The target is a response regulator from Bacillaceae, possibly a single domain of it: MKRILIIDDEPSICASLEFALEDEYEVESTTDPDQGVQLIKESHYHLCLLDLKIGNRDGLDVLQEIKQEKPGMIVIMITPTARLNRQ

The starting binder is a nanobody, numbered sequentially along its chain: QVQLQESGGGVVGPGGSLRLACAFSGRTDIIDVAAWFRQTPGEERDFVAAIKVRTGSTSYGDFVEGRFTITRDNAKNTVNLQMNFLKPEDTADYYCAAIVLEFPTGELNYWGQGTQVTVSS

A model of the two together, with the target as the first chain:
């Protein structure tokens, strides 16, 4: 089964996405963006769902780190309340 | 695109009931999960409830404690949240959301504008 990583500092968003994805994907989530980048370095994921704003870190900076580690990684940005931020 | 519009918010006394509705429009055929969240000023959003559109499976936040029920009306393209035994702690803006899993074709999440629920003595 394909693996998805969710990086979002809101546990409630992680829970809703895990519920949505669980039938088709093996889902892992973290609220810590540094742990998220480390997981991507050490493991294979089909896809990463990345929050635009993650606590102290800008999600776009986290995206840049991910792309430096794995340039071919598919990353989809998510936002908690706005439809303005797209990948 | 998917558009969402909440309704049904209002003011109610403790122990009262409210029924929220979320109306979907646009590409409603692509929606995989409909959900409700809530937020009070200065706090993170809480997950309230979600329903899988195709199967009807549901999930609830722990604080719900059996008091709320999420249901879907396919004919009206709406998802409803029946809220019973309301407490002052349930006071919040309530948001509906749609989750679309058709990667990578668009936005993953779509959000409504919110409807205020106030539970006051």
């Amino acid at each position: 089964m394909k693996r998805i990583l969710i990086i979002d500092d809101e546990p409630s968003i992680c829970a809703s996405l895990e519920f949505a994805l669980e039938d088709e994907y093996e889902v892992e989530s973290t609220t810590d963006p540094d742990q998220g980048v480390q997981l991507i370095k050490e493991s294979h994921y089909h896809l990463c769902l990345l929050d635009l704003k993650i606590g102290n870190r800008d999600g776009l900076d986290v995206l840049q780190e991910i792309k430096q580690e794995k340039p071919g990684m598919i990353v989809i940005m998510i936002t908690p309340t706005a439809r303005l931020n797209r990948q | 695109q998917v558009q969402l519009q909440e309704s049904g918010g209002g003011v109610v006394g403790p122990g009262g009931s409210l029924r929220l509705a979320c109306a979907f429009s646009g590409r409603t055929d692509i929606i995989d999960v409909a959900a409700w969240f809530r937020q009070t000023p200065g706090e993170e959003r809480d997950f309230v409830a979600a329903i899988k559109v195709r199967t009807g499976s549901t999930s609830y936040g722990d604080f719900v404690e059996g008091r709320f029920t999420i249901t879907r009306d396919n004919a009206k393209n709406t998802v409803n949240l029946q809220m019973n035994f309301l407490k002052p702690e349930d006071t919040a803006d309530y948001y509906c959301a749609a989750i679309v899993l058709e990667f990578p074709t668009g936005e993953l999440n779509y959000w409504g504008q919110g409807t205020q629920v106030t539970v006051s003595s």

Every structure and binding effect described here is predicted by computation rather than measured.

## Leucine at 52

What does Lys52→Leu do in the binder's CDR2 loop?

It is predicted to weaken binding greatly. Lys52 lies against target Phe19 and forms salt bridges with target Glu22 and Asp23. Leucine cannot pair with these acids, which probably explains why the variant has no reliable pose. The starting design remains the current lead.

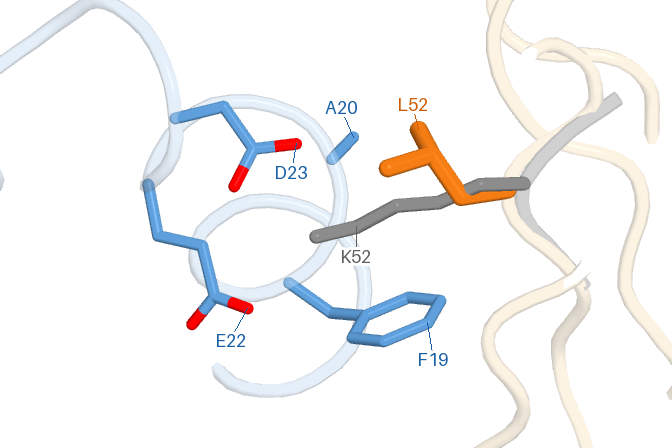
Lys52→Leu is overlaid on the earlier pose, with the old side chain gray, the new one orange, and target Phe19, Glu22 and Asp23 blue. The close-ups each come from a single predicted structure, whose polar contacts are dashed; the discussion ignores those that don't recur across predictions.

## Tyrosine at 103

How does Phe103→Tyr fare in CDR3?

The variant is predicted to bind more weakly and is set aside. Phe103 nestles among target Leu21, Tyr25, Leu47 and Ile76. An added hydroxyl may suit this largely nonpolar patch poorly, though the variant's placement is too uncertain to tell.

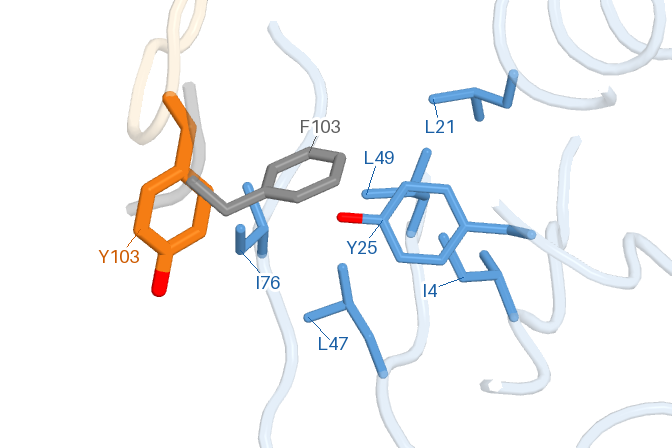
Phe103→Tyr is shown with target Leu21, Tyr25, Leu47 and Ile76.

## Serine at 52

What about a small polar side chain, with Lys52→Ser?

The modelled interface deteriorates sharply, leaving no dependable pose, so lysine stays. Serine is short and uncharged, suggesting that polarity alone cannot replace the salt bridges to target Glu22 and Asp23.

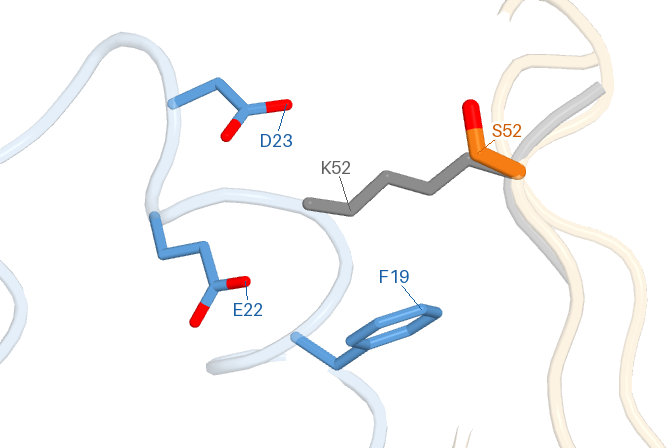
Lys52→Ser is overlaid on the earlier pose beside target Phe19, Glu22 and Asp23.

## Leucine at 99

What follows from Ile99→Leu in CDR3?

This replacement is predicted to weaken binding and is not kept. Isoleucine meets Ser16, Leu17 and Ala20 on a target helix, whereas leucine retains only Leu17. Binder Lys52 also loses its salt bridge to target Glu22. Since the two side chains are equal in size, the position of the branch seems to matter.

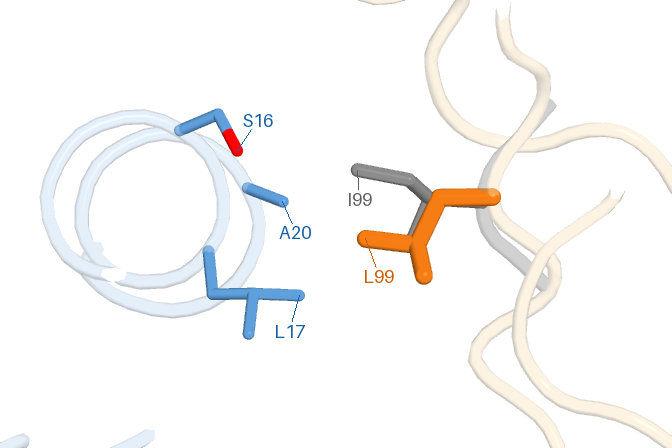
Ile99→Leu appears with target Ser16, Leu17 and Ala20.

## Proline at 33

How does the binder respond to Val33→Pro in CDR1?

It is predicted to bind much more weakly, so valine stays. Val33 rests against target Phe19 and Ala20, while the variant cannot be placed with confidence. Proline restricts the backbone and removes its amide hydrogen, which may distort this part of the binding surface.

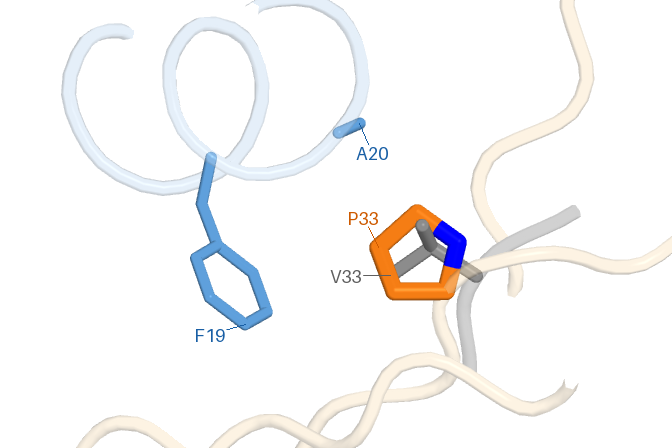
Val33→Pro is drawn beside target Phe19 and Ala20.

## Positions 52 and 59

What happens with Lys52→Met + Ser59→Arg?

The pair is predicted to weaken binding greatly and is dropped. Both original residues touch target Phe19, and the variant finds no convincing pose. Losing lysine's salt bridges is a plausible cause, but the bulky arginine could also contribute.

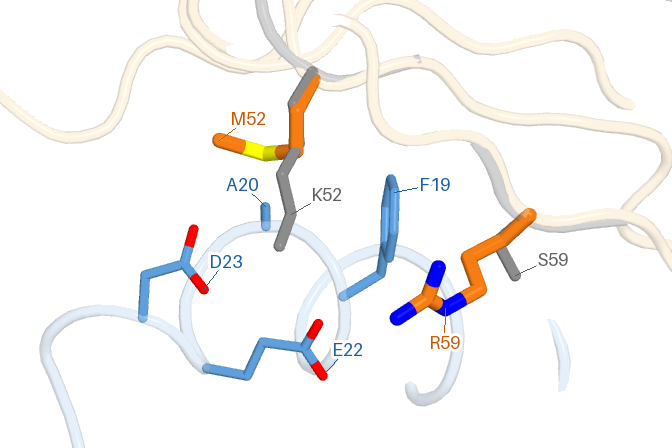
Lys52→Met + Ser59→Arg is overlaid on the earlier pose near target Phe19, Glu22 and Asp23.

## Glutamine at 107

What is the effect of removing a CDR3 charge with Glu107→Gln?

The modelled interface improves, and this variant becomes the current lead. Glutamate lies against target Arg86, whereas the similarly sized glutamine only grazes target Thr79. These contacts do not explain the gain.

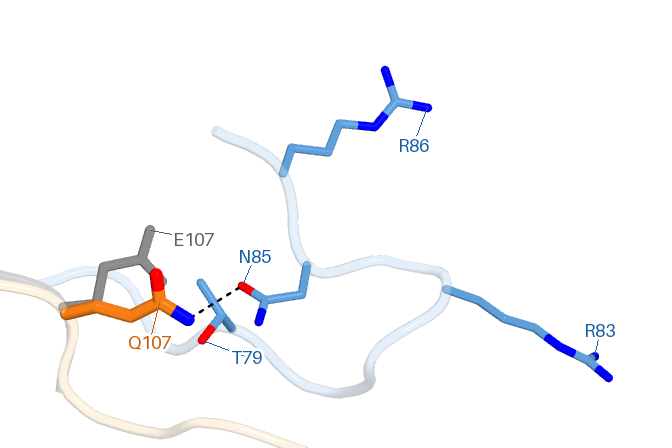
Glu107→Gln is shown with target Thr79, Arg83, Asn85 and Arg86.

## Tyrosine at 103 with Gln107

With Gln107 in place, what does Phe103→Tyr do?

The variant is predicted to bind more weakly than the current lead, which keeps phenylalanine. Here Phe103 contacts target Leu21, Tyr25, Leu47, Leu49 and Ile76, and tyrosine retains only Ile76. That retreat is consistent with the cost of burying a hydroxyl among nonpolar side chains.

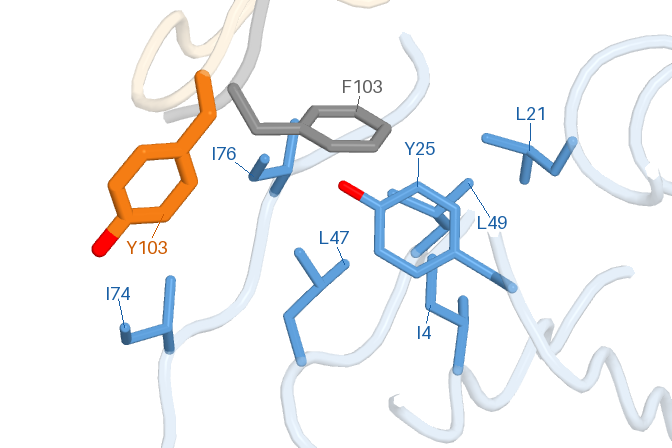
Phe103→Tyr appears with target Leu21, Tyr25, Leu47, Leu49 and Ile76.

## Arginine at 52

How does Lys52→Arg, which keeps the positive charge, compare?

It is predicted to weaken binding severely and is rejected. No trustworthy pose emerges to show arginine taking over the contacts with target Phe19, Glu22 and Asp23. Charge alone appears insufficient: lysine's length and compact tip may fit where arginine's broad, flat group does not.

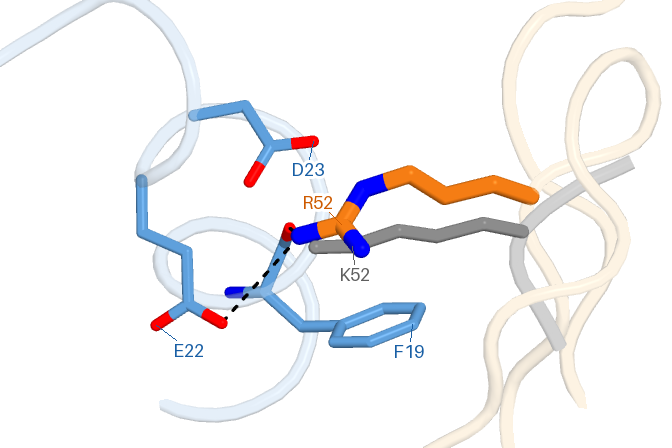
Lys52→Arg is drawn with target Phe19, Glu22 and Asp23.

## Phenylalanine at 109

What comes of Asn109→Phe in CDR3?

The variant is predicted to bind much more tightly and becomes the current lead. Asparagine forms a hydrogen bond to the backbone of target Thr79, while phenylalanine settles against Ile13 and Leu17 on the target helix. Covering those hydrophobic side chains probably outweighs the lost bond.

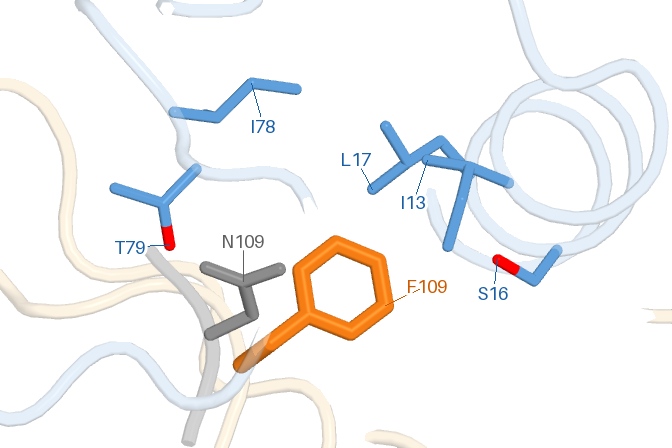
Asn109→Phe is shown with target Ile13, Leu17 and Thr79.

## Positions 57 and 104

How does Ser57→Gly + Pro104→Ala fare?

Together they are predicted to strengthen binding, and both join the current lead. Position 57 in CDR2 brushes target Phe19 before and after. In CDR3, alanine gives up proline's faint contact with target Ile76, and binder Phe103 loses Ile76 too. The contacts offer no explanation. Both replacements allow more backbone freedom, which might help the loops settle, but neither can be credited alone.

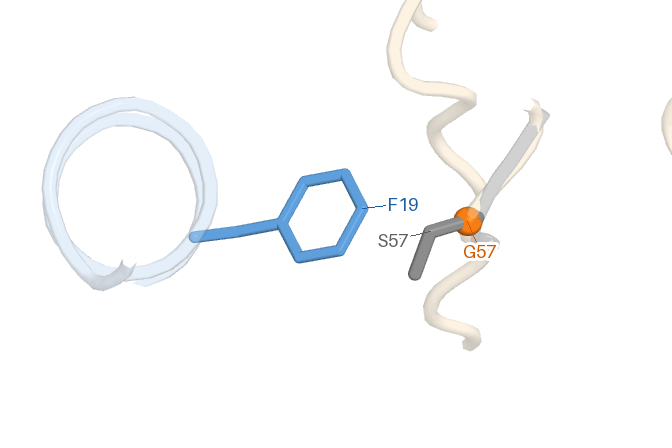
Ser57→Gly appears beside target Phe19.

## Glutamate at 54

What does the charge reversal Arg54→Glu do in CDR2?

Predicted binding is essentially unchanged, and the current lead stands. Neither side chain keeps a lasting contact with the target, which probably explains why charge matters so little here.

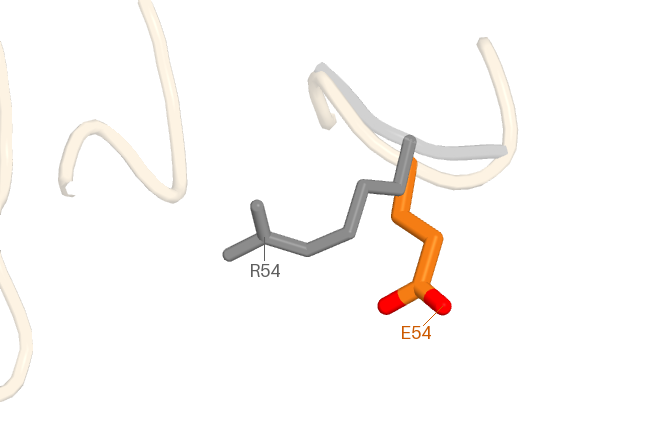
Arg54→Glu is shown with no target residue close enough to draw.

## Positions 52 and 106

What results from Lys52→Tyr + Gly106→Val?

The modelled interface deteriorates greatly, with no credible pose, and the pair is discarded. Tyrosine cannot reproduce the salt bridges to target Glu22 and Asp23. Gly106 in CDR3 skims target Ile76 through Thr79, where valine might crowd the surface or strain the loop. The two effects cannot be separated.

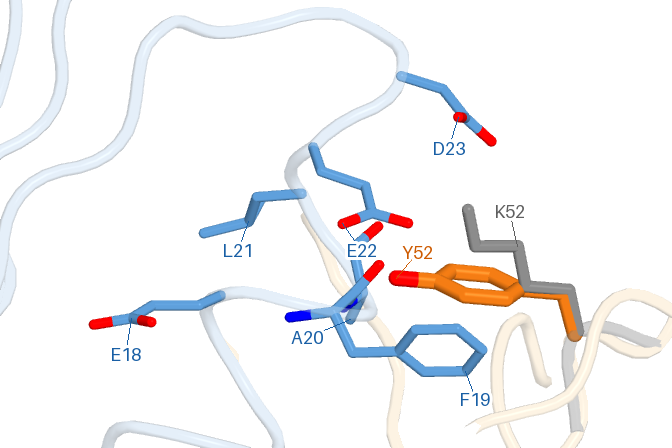
Lys52→Tyr is overlaid on the earlier pose near target Phe19, Glu22 and Asp23.

## Serine at 50

How does adding a hydroxyl with Ala50→Ser affect the binder?

It is predicted to bind more weakly, so alanine remains. Either side chain at this CDR2 position touches target Phe19, but in the variant the binder's framework Phe47 loses contact with target Ser16. A polar group beside the aromatic ring may unsettle the surrounding packing.

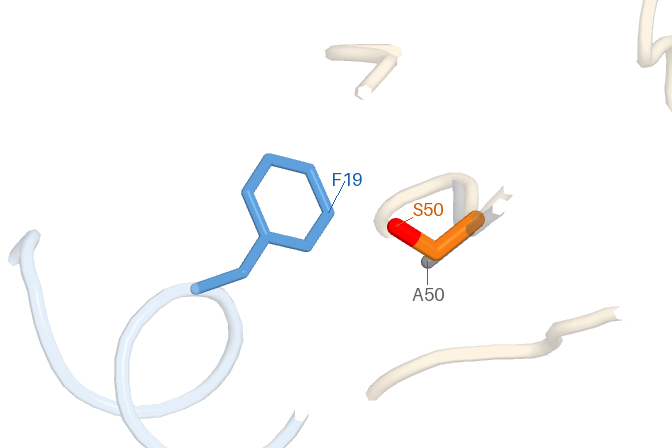
Ala50→Ser is drawn beside target Phe19.

## Alanine at 53

What about shortening a CDR2 side chain with Val53→Ala?

The modelled interface fares about the same, and the replacement is not adopted. Neither residue steadily engages the target. Binder Arg45 comes near the likewise positive target Arg83, with no evident net cost.

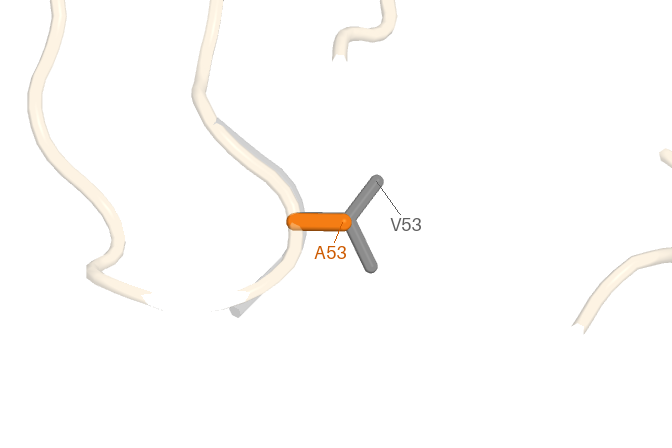
Val53→Ala appears with no target residue near enough to include.

## Positions 101 and 109

What does Leu101→Met + Phe109→Thr do in CDR3?

The variant is predicted to bind far more weakly and is not carried forward. Methionine keeps leucine's contact with target Leu21 but loses Ala20. Where phenylalanine covers target Ile13, Leu17 and Pro80, threonine merely brushes Leu17. Binder Lys52 also fits less closely against target Glu22. Reduced hydrophobic coverage is a likely cause, though each replacement's share is unknown.

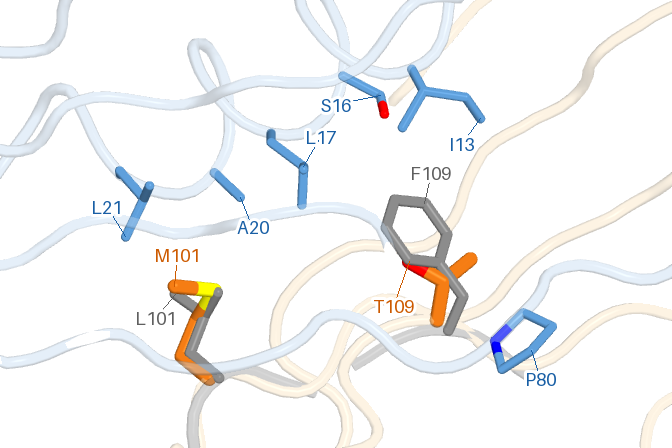
Leu101→Met + Phe109→Thr is shown with target Ile13, Leu17, Ala20, Leu21 and Pro80.

## What the predictions favor

The best design overall carries Ser57→Gly + Pro104→Ala + Glu107→Gln + Asn109→Phe and is predicted to bind much more tightly than the start: QVQLQESGGGVVGPGGSLRLACAFSGRTDIIDVAAWFRQTPGEERDFVAAIKVRTGGTSYGDFVEGRFTITRDNAKNTVNLQMNFLKPEDTADYYCAAIVLEFATGQLFYWGQGTQVTVSS

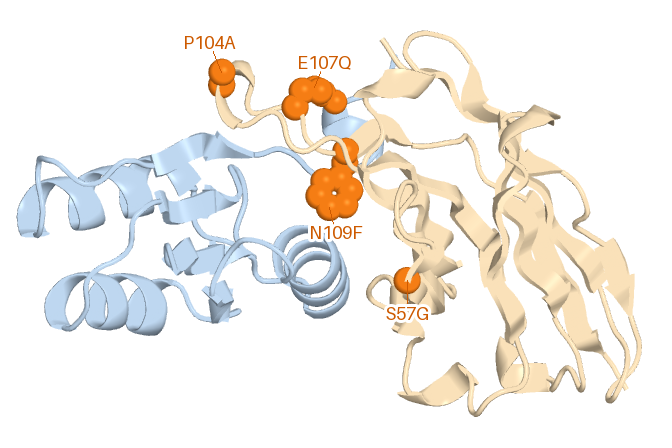
The final complex shows the target in pale blue and the binder in pale orange, with side chains that differ from the start as orange spheres.

The predictions favor a close, mostly hydrophobic fit along the target helix from Ser12 to Leu21. Binder Phe37, Phe47 and Trp111 cover its early turns, while Val33, Ala50, Ser59, Ile99 and Leu101 meet the later ones. Binder Phe109, the most helpful single replacement, spans target Ile13, Leu17 and Pro80, and binder Phe103 sits among target Ile4, Leu21, Leu47 and Leu49.

Positive side chains flank this surface: binder Arg45 pairs with target Glu10, and binder Lys52 with target Glu22 and Asp23. The framework contacts are untested, but every variant that replaces Lys52 is predicted to bind much more weakly, even with arginine.

The predictions also favor neutral glutamine at binder position 107 and Gly57 together with Ala104, while positions 53 and 54 tolerate the replacements tried. They argue against added hydroxyls at 50 and 103, proline at 33, leucine at 99, and methionine at 101 combined with threonine at 109.